Tuning a minibinder against a Nif11 family protein

The target is a Nif11 family protein from Nonomuraea.

Target sequence: MASRDDAVDRVRTALSFIDQCLESPERQAELERLQTFEEVRRYAADEGFELEHTAFAEAMKIAVDQSLERSGIPEWIRHRVHAPVHD

Starting binder: SEEEEELEELAEEALKAFEKAVRIKNRRFRRAADIFMKELAEIMEQEEADEEEEEELDRELAMLFKMFLRIMRKIPREYEELIRIMEELEEEQ

Co-folded model of the target and the binder:
């Protein structure tokens, strides 16, 4: 039976593939020419990643959520810029 | 000294310009991410698929991946590096 550990492993695999794609404009350009997930799966398999569509969708969701959390300005910068001026 | 005051003013002006630029980019990114998340959720909620629906899902997932790649480009790494540089400047003060 597929277990929770197997599902987590599949998501981790998809995240690893996504991380490599985001670091490489050349891979992004190659991937943007593909028209089906089956083509993406074959591309990833050639790179050593076995993708499953549910785990891949979940990985994209996680990556966007993490980017939303990181896109904020650090609090110390915001505090420095908006610190009140005395007198 | 006068030079230290001028540098502090320039640093504050740079921080304000940087904060404003990041805020504009974050707003655009959030709008695009919201659209992406809604479309992805619709695909993930499909419970039954015959062969025709699987082929359509296959193309839709690839289209969403292309949208994902474009969304993730909207947060340039230059902003992350600049934040790190500003953190080093704060430590040296």
């Amino acid at each position: 039976m597929a277990s929770r550990d197997d599902a987590v492993d599949r998501v981790r695999t998809a995240l690893s593939f996504i991380d490599q794609c985001l670091e490489s404009p050349e891979r992004q350009a190659e991937l943007e020419r593909l028209q089906t997930f089956e083509e993406v799966r074959r591309y990833a398999a050639d790179e050593g990643f076995e993708l499953e569509h549910t785990a891949f969708a979940e990985a994209m969701k996680i990556a966007v959520d993490q980017s939303l959390e990181r896109s904020g300005i650090p609090e110390w910068i915001r505090h420095r810029v908006h610190a009140p001026v005395h007198d | 000294s006068e030079e230290e005051e001028e540098l502090e003013e320039l640093a504050e002006e740079a921080l304000k310009a940087f904060e404003k630029a990041v805020r504009i980019k974050n707003r655009r990114f959030r709008r695009a991410a919201d659209i992406f998340m809604k479309e992805l959720a619709e695909i993930m909620e499909q419970e039954e698929a015959d062969e025709e629906e699987e082929e359509e899902l296959d193309r839709e997932l690839a289209m969403l991946f292309k949208m994902f790649l474009r969304i993730m480009r909207k947060i340039p790494r230059e902003y992350e590096e600049l934040i790190r540089i500003m953190e080093e400047l704060e430590e040296e003060q």

All structures and binding effects described here are computed predictions, not measurements.

1. As far as predicted binding goes, combining Phe65Trp, Phe68Leu and Glu87Trp in the binder's second helix is severely detrimental. Originally, Phe65 nestles among the target's Leu31, Val40, Phe56 and Met60, Phe68 fills an adjoining hydrophobic patch, and Glu87 touches target Trp76. The variant cannot be placed reliably. The hydrophobic fit may be disturbed, but no single replacement can be blamed. The starting design remains the baseline, the best design so far, on which the next trial builds.

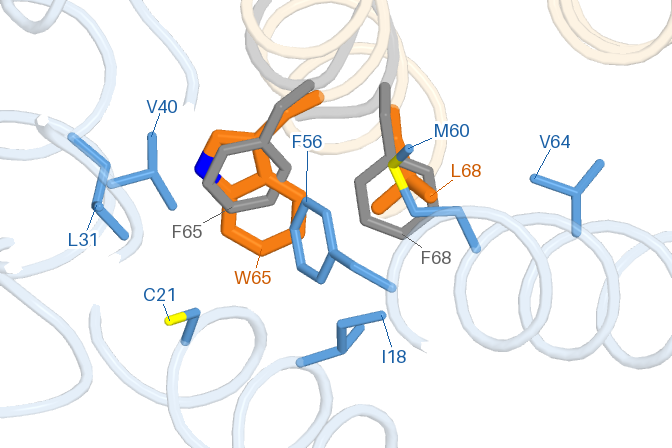
Phe65Trp and Phe68Leu, with old side chains gray, new ones orange, and target residues including Leu31, Phe56 and Met60 blue. Here and below, any dashes link polar atoms that lie close in one sampled model; the text counts only contacts that most of the models share.

2. Together, Asn26Glu, Met63Glu and Glu90Asp leave a binder predicted to be about equally good. In the first helix, position 26 moves its hydrogen bond from the backbone of target Ser71 to that of Gly72. In the second, position 63 has no lasting contact either way, while the shorter Asp90 gives up target Trp76 and a salt bridge to Arg80. None of these replacements is kept.

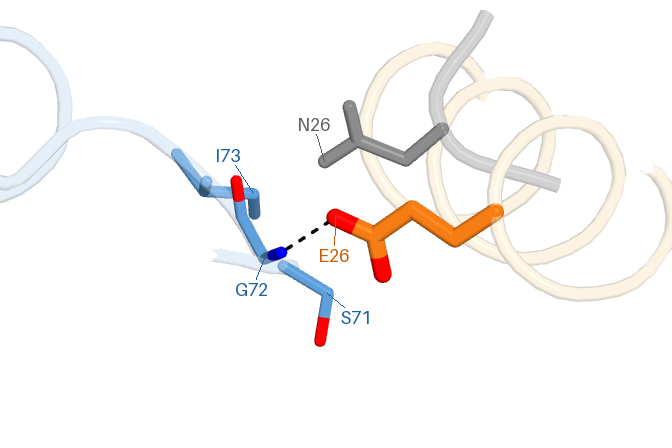
Asn26Glu beside target Ser71, Gly72 and Ile73.

3. Following Phe29Arg in the first helix, the binder is expected to bind less tightly. The phenylalanine ring lies against the target's Ser67 and Leu68, whereas arginine offers a hydrogen bond to Ser67. That bond probably fails to make up for the lost nonpolar contact, and Phe29 stays.

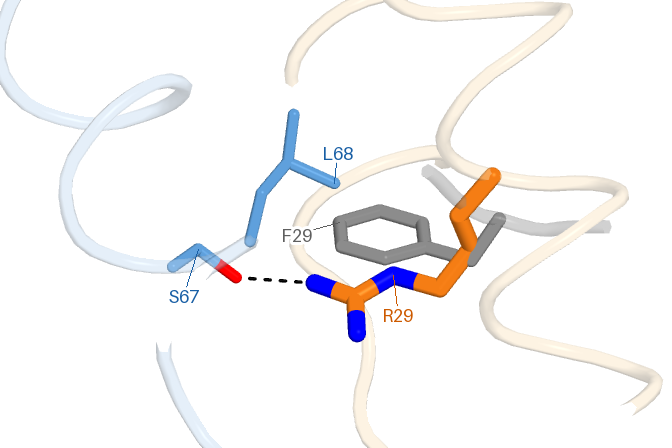
Phe29Arg near target Ser67 and Leu68, with the old binder laid onto the new pose.

4. In the variant with Glu8Arg, Glu19Gly and Phe65Arg, the modelled bond with the target is far weaker than in the baseline. In the first helix, Glu8 has no regular partner and Glu19 leans on target Ile73. After the replacements, no dependable pose emerges. A charge in Phe65's hydrophobic pocket is a plausible cause, although glycine may also destabilize the first helix.

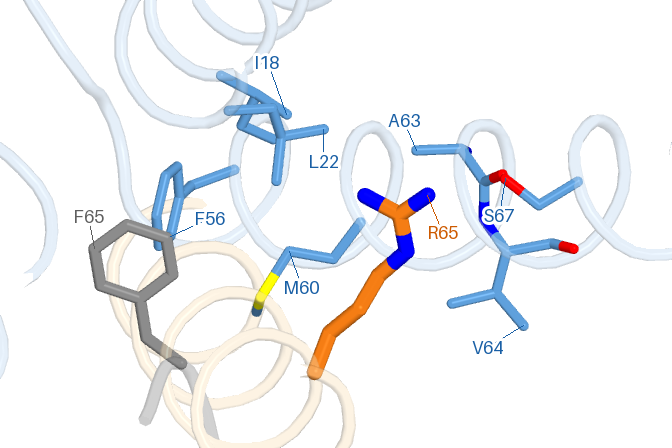
Phe65Arg laid onto the earlier design's pose, with target residues including Phe56, Met60 and Val64.

5. For binding the target, Leu64Thr is predicted to be roughly neutral. This second-helix position only grazes target Met60 with either side chain, which may be why a smaller, more polar residue is tolerated. Elsewhere, first-helix salt bridges form with the target's Lys61 and Asp65 as contacts with its Ser71 and Ile73 slip away. The baseline stands.

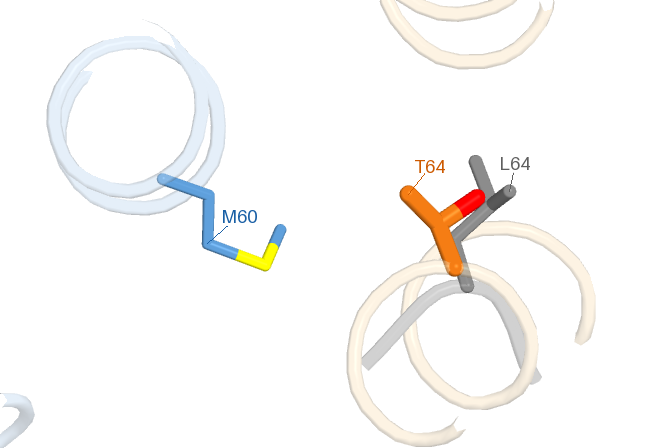
Leu64Thr next to target Met60.

6. Glu90Lys, near the end of the second helix, leaves the binder about as good in the prediction. Reversing the charge removes the salt bridge to target Arg80, though lysine's long side chain still rests against target Trp76. The bridge seems to contribute little, and the replacement is not adopted.

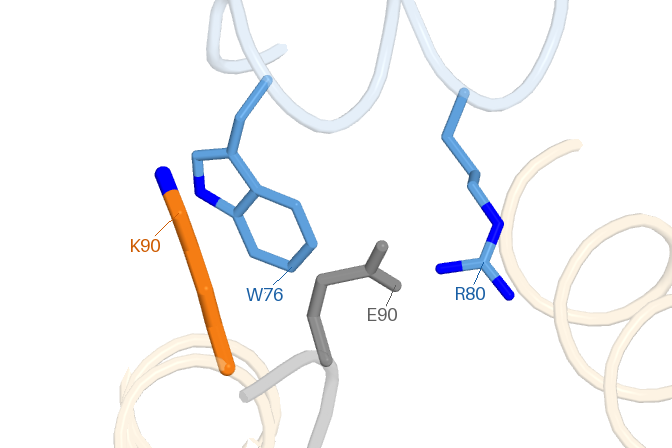
Glu90Lys with target Trp76 and Arg80.

7. Following Leu15Gln, Val22Gly and Asn26Gln, all in the first helix, the binder is predicted to hold the target less tightly. Position 15 trades the target's Ile77 and Arg80 for Val81 and a hydrogen bond to His82. Gly22 has no side chain to reach target Ile73, and Gln26 loses the hydrogen bond to target Ser71. Reduced hydrophobic contact and a more flexible helix could both contribute.

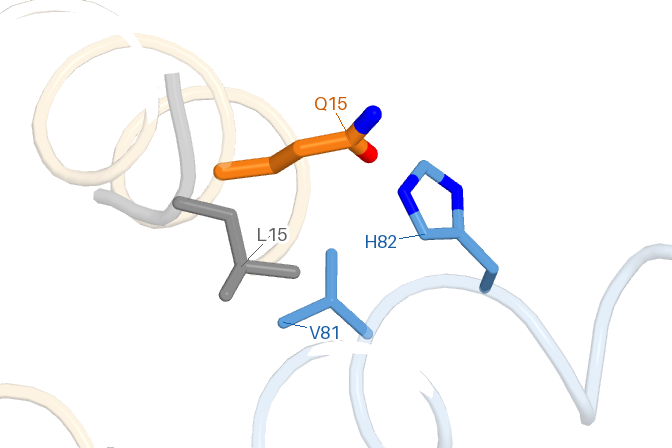
Leu15Gln near target Val81 and His82, with the old binder superimposed on the new pose.

8. With Asn26Glu alone, the computed bond with the target is about as strong as in the baseline. Glutamate still touches target Ser71 and hydrogen-bonds to it, so in this pose one polar side chain can apparently stand in for another. With no clear gain, Asn26 stays.

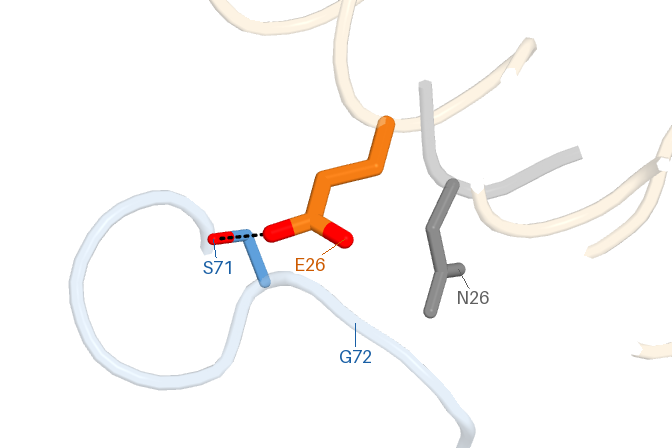
Asn26Glu alongside target Ser71 and Gly72.

9. As far as predicted binding goes, Glu90Met is essentially neutral and is not carried forward. Methionine lies along target Arg80 but cannot form a salt bridge, and the contact with target Trp76 disappears. Acidic, basic and nonpolar residues have now fared alike here, suggesting a permissive position at the edge of the interface.

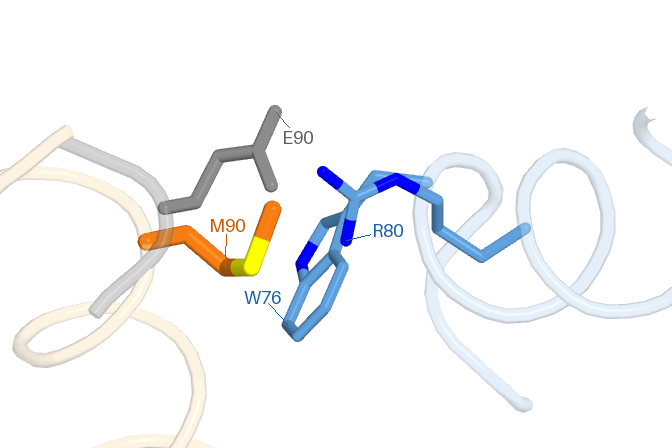
Glu90Met with target Trp76 and Arg80.

10. Asp58Glu, Phe68Leu and Gln93Glu together leave predicted binding about the same. In the second helix, Glu58 preserves the hydrogen bonds to the backbone of target Phe37 and Glu38. The smaller Leu68 keeps the target's Met60 and Val64 but loses Ile18, Leu22 and Ala63, while the terminal Glu93 gains a salt bridge to target Arg80. Leucine is thus tolerated at 68 in this company, which casts suspicion on the tryptophans of trial 1. The baseline is unchanged.

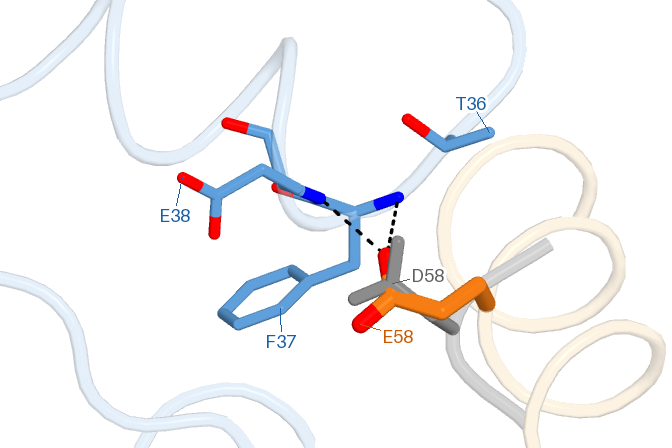
Asp58Glu beside target Thr36, Phe37 and Glu38.

11. Following Phe36Leu in the first helix, the binder is expected to bind more tightly. Curiously, Phe36 contacts the target's Met60 and Val64, whereas Leu36 makes no persistent contact. The rest of the helix finds new partners: binder Glu19 and Val22 move from target Ile73 to Leu68, binder Glu8 reaches target Arg80, and binder Phe29 takes over target Met60 and Val64. Removing the bulky ring may let the helix settle more favorably. This variant becomes the baseline.

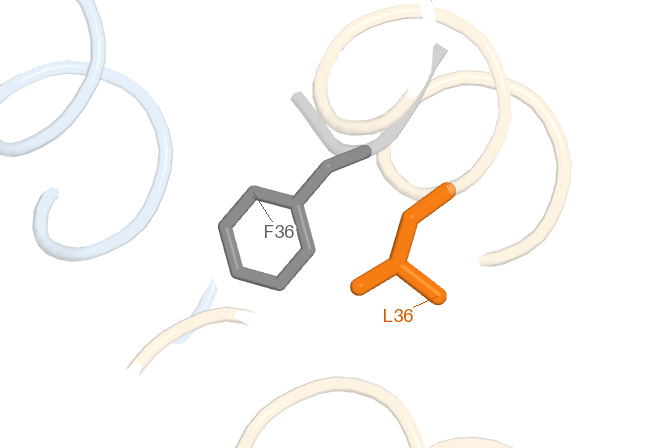
Phe36Leu, with the old binder laid onto the new pose and no target residue near enough to draw.

12. In the Met72Lys variant, the predicted bond with the target is far weaker than in the baseline. Met72, in the second helix, sits among the target's Leu22, Ala63, Val64 and Ser67. Lysine retains Leu22 and hydrogen-bonds to Ser67 but lets go of the others, and several newly gained first-helix contacts vanish. This largely nonpolar site seems ill suited to a charged group, which is costly to remove from water.

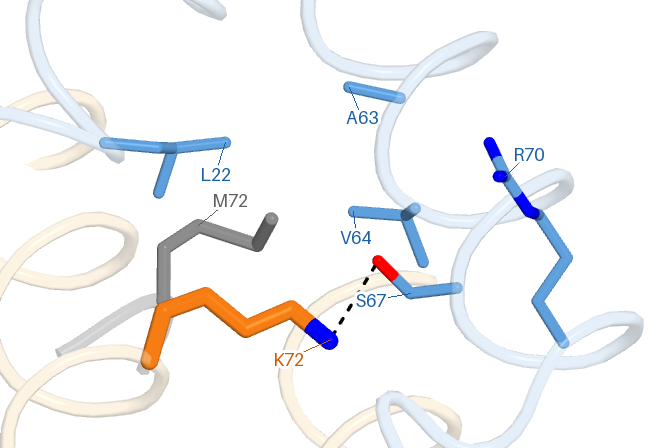
Met72Lys among target Leu22, Ala63, Val64, Ser67 and Arg70.

13. For modelled binding, the combination of Met37Asn, Tyr79Ile and Glu87Asp is detrimental. In the first helix, position 37 leaves target Ala57 for Lys61, Val64 and a hydrogen bond to Asp65. In the second, position 79 moves from target Ile73 to Ser71, and Asp87 hydrogen-bonds to target Trp76. The binder shifts, and its Glu8 and Glu19 lose target Arg80 and Leu68, respectively. The added hydrogen bonds apparently cannot compensate for the rearrangement.

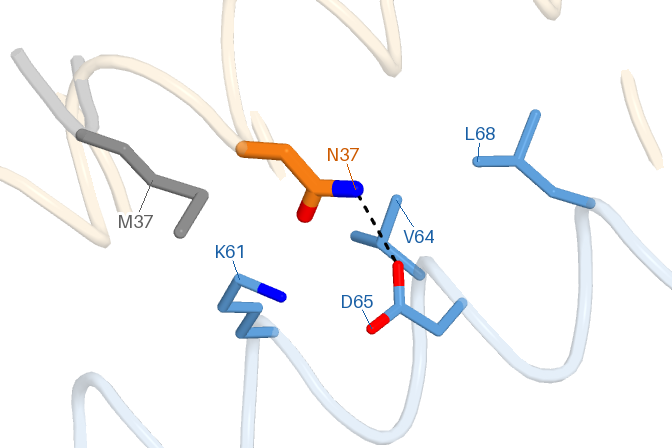
Met37Asn near target Lys61, Val64, Asp65 and Leu68, with the old binder overlaid on the new pose.

14. Asn26Trp, Arg73Gln and Ile83Phe leave a binder predicted to be much weaker. In the baseline, Asn26 hydrogen-bonds to the target's Val64 backbone and Ser67; the far larger tryptophan bonds to its Gly72 backbone instead. In the second helix, Gln73 keeps a hydrogen bond to target Gln28 but loses the salt bridge to Glu32, and position 83 parts from target Pro74 and Ile77. Bulk at 26 may drive the accompanying change of pose, though this trial does not isolate it.

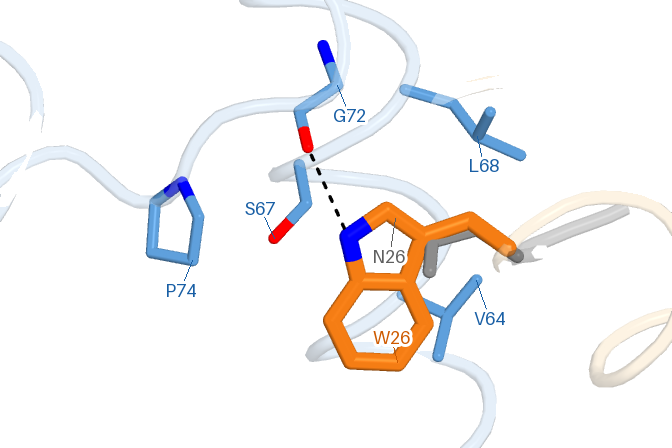
Asn26Trp with target Val64, Ser67, Leu68, Gly72 and Pro74.

15. Following Phe29Arg, now on the baseline carrying Leu36, the binder is expected to bind far less tightly. Here Phe29 lies against the target's Met60, Lys61 and Val64. Arginine abandons them for a hydrogen bond to target Ser67, and the binder changes position. The penalty exceeds that in trial 3, perhaps because Phe29 now covers the hydrophobic surface vacated by Phe36.

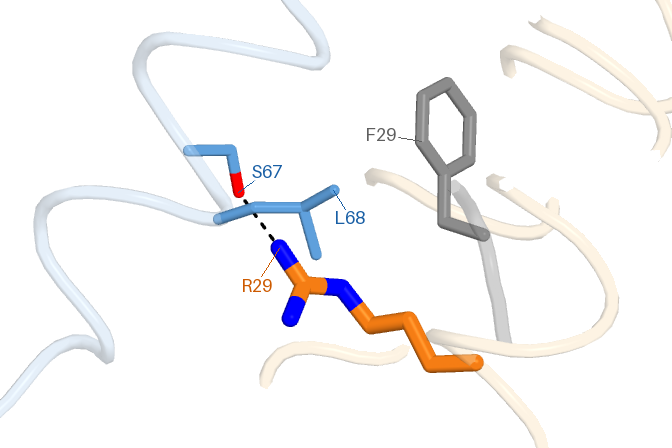
Phe29Arg beside target Ser67 and Leu68, with the old binder superimposed on the new pose.

16. In the variant with Phe29Lys, Leu61Arg and Arg73Lys, the computed bond with the target is much weaker than in the baseline. Lys29 finds no stable partner, and the pose moves. In the second helix, Arg61 still touches target Phe37 and His53 but brings a charge to them, while Lys73 keeps the hydrogen bond to target Gln28 without the Glu32 salt bridge. Losing the ring at 29 is a likely contributor, though the other replacements may add to the damage.

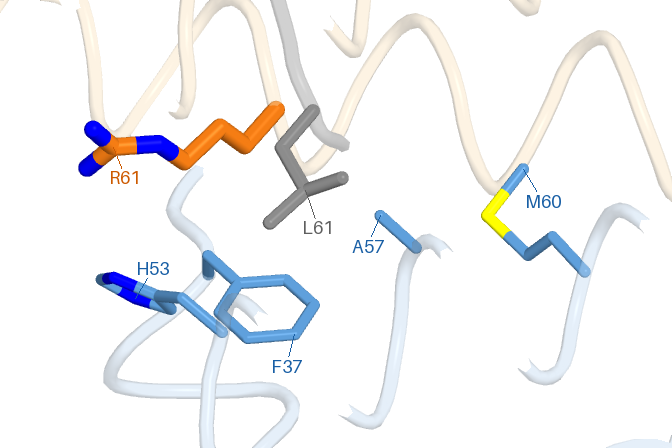
Leu61Arg with target Phe37, His53, Ala57 and Met60.

17. As far as predicted binding goes, combining Ala11His, Glu56Arg and Ile83Thr is beneficial. Neither position 11 in the first helix nor 56 in the second engages the target consistently, before or after, and Thr83 gives up target Pro74 and Ile77. Elsewhere, binder Phe18, Met37 and Met72 gain target Ile73, Glu58 and Arg70, respectively, while contacts with target Arg80 fade. The contacts do not clearly explain the gain or single out a replacement. All three enter the baseline.

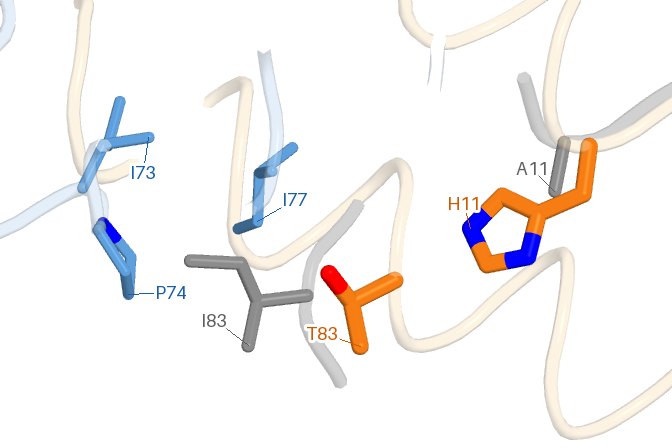
Ile83Thr and Ala11His, with target Ile73, Pro74 and Ile77.

18. Ala21His, Phe29Arg and Glu54Arg leave the binder far weaker in the prediction. Positions 21 in the first helix and 54 in the second have no sustained contact in either form. Position 29 loses the target's Met60 and Val64 and merely brushes Leu68 as the binder shifts. Since Phe29Arg alone weakens predicted binding in trials 3 and 15, it is the likeliest cause.

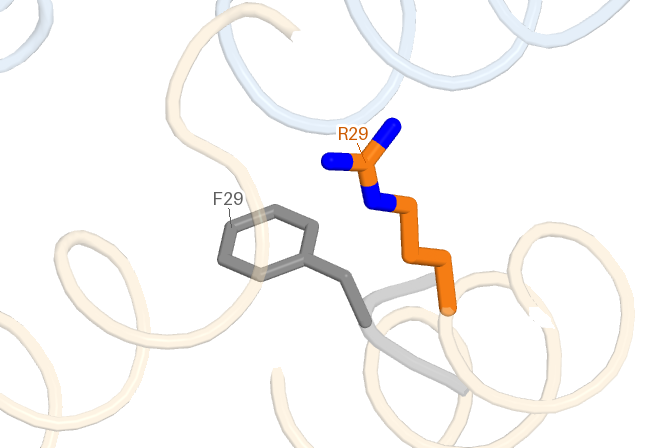
Phe29Arg, with the old binder laid onto the new pose and no target residue within drawing range.

The best design overall comes from trial 17. It carries Ala11His, Phe36Leu, Glu56Arg and Ile83Thr, has a confidently modelled interface, and is predicted to bind far better than the starting design.

Final binder: SEEEEELEELHEEALKAFEKAVRIKNRRFRRAADILMKELAEIMEQEEADEEEEERLDRELAMLFKMFLRIMRKIPREYEELTRIMEELEEEQ

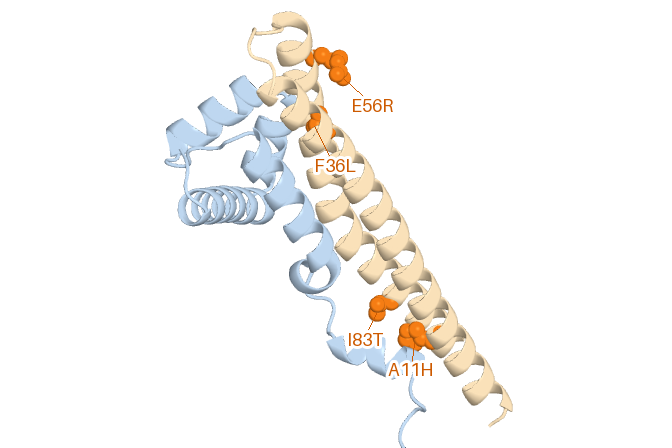
The final complex, with the target pale blue, the binder pale orange and side chains that differ from the start as orange spheres.

For this target, the predictions favor a hydrophobic binder face centered on the target's Met60 and Val64. Binder Phe29 covers these residues from the first helix, while Leu61, Phe65, Phe68 and Met72 in the second extend the coverage to target Leu22, Leu31, Phe37 and Phe56. Single replacements support keeping the aromatic ring at 29 and the nonpolar chain at 72; the evidence at 61 and 65 comes only from combinations. Bigger is not always better, since leucine beats phenylalanine at 36 and appears tolerable at 68.

Around this core, the favored design uses polar side chains. Binder Asn26 hydrogen-bonds to target Val64 and Ser67, an acidic residue at 58 meets the backbone of target Phe37 and Glu38, and binder Arg30, Asp34 and Arg73 pair with target Asp65, Lys61 and Glu32, respectively. Not every salt bridge matters, as the one from position 90 appears dispensable. Above all, the predictions argue against positive charges on the hydrophobic face, especially at 29 and 72, even when they bring a new hydrogen bond.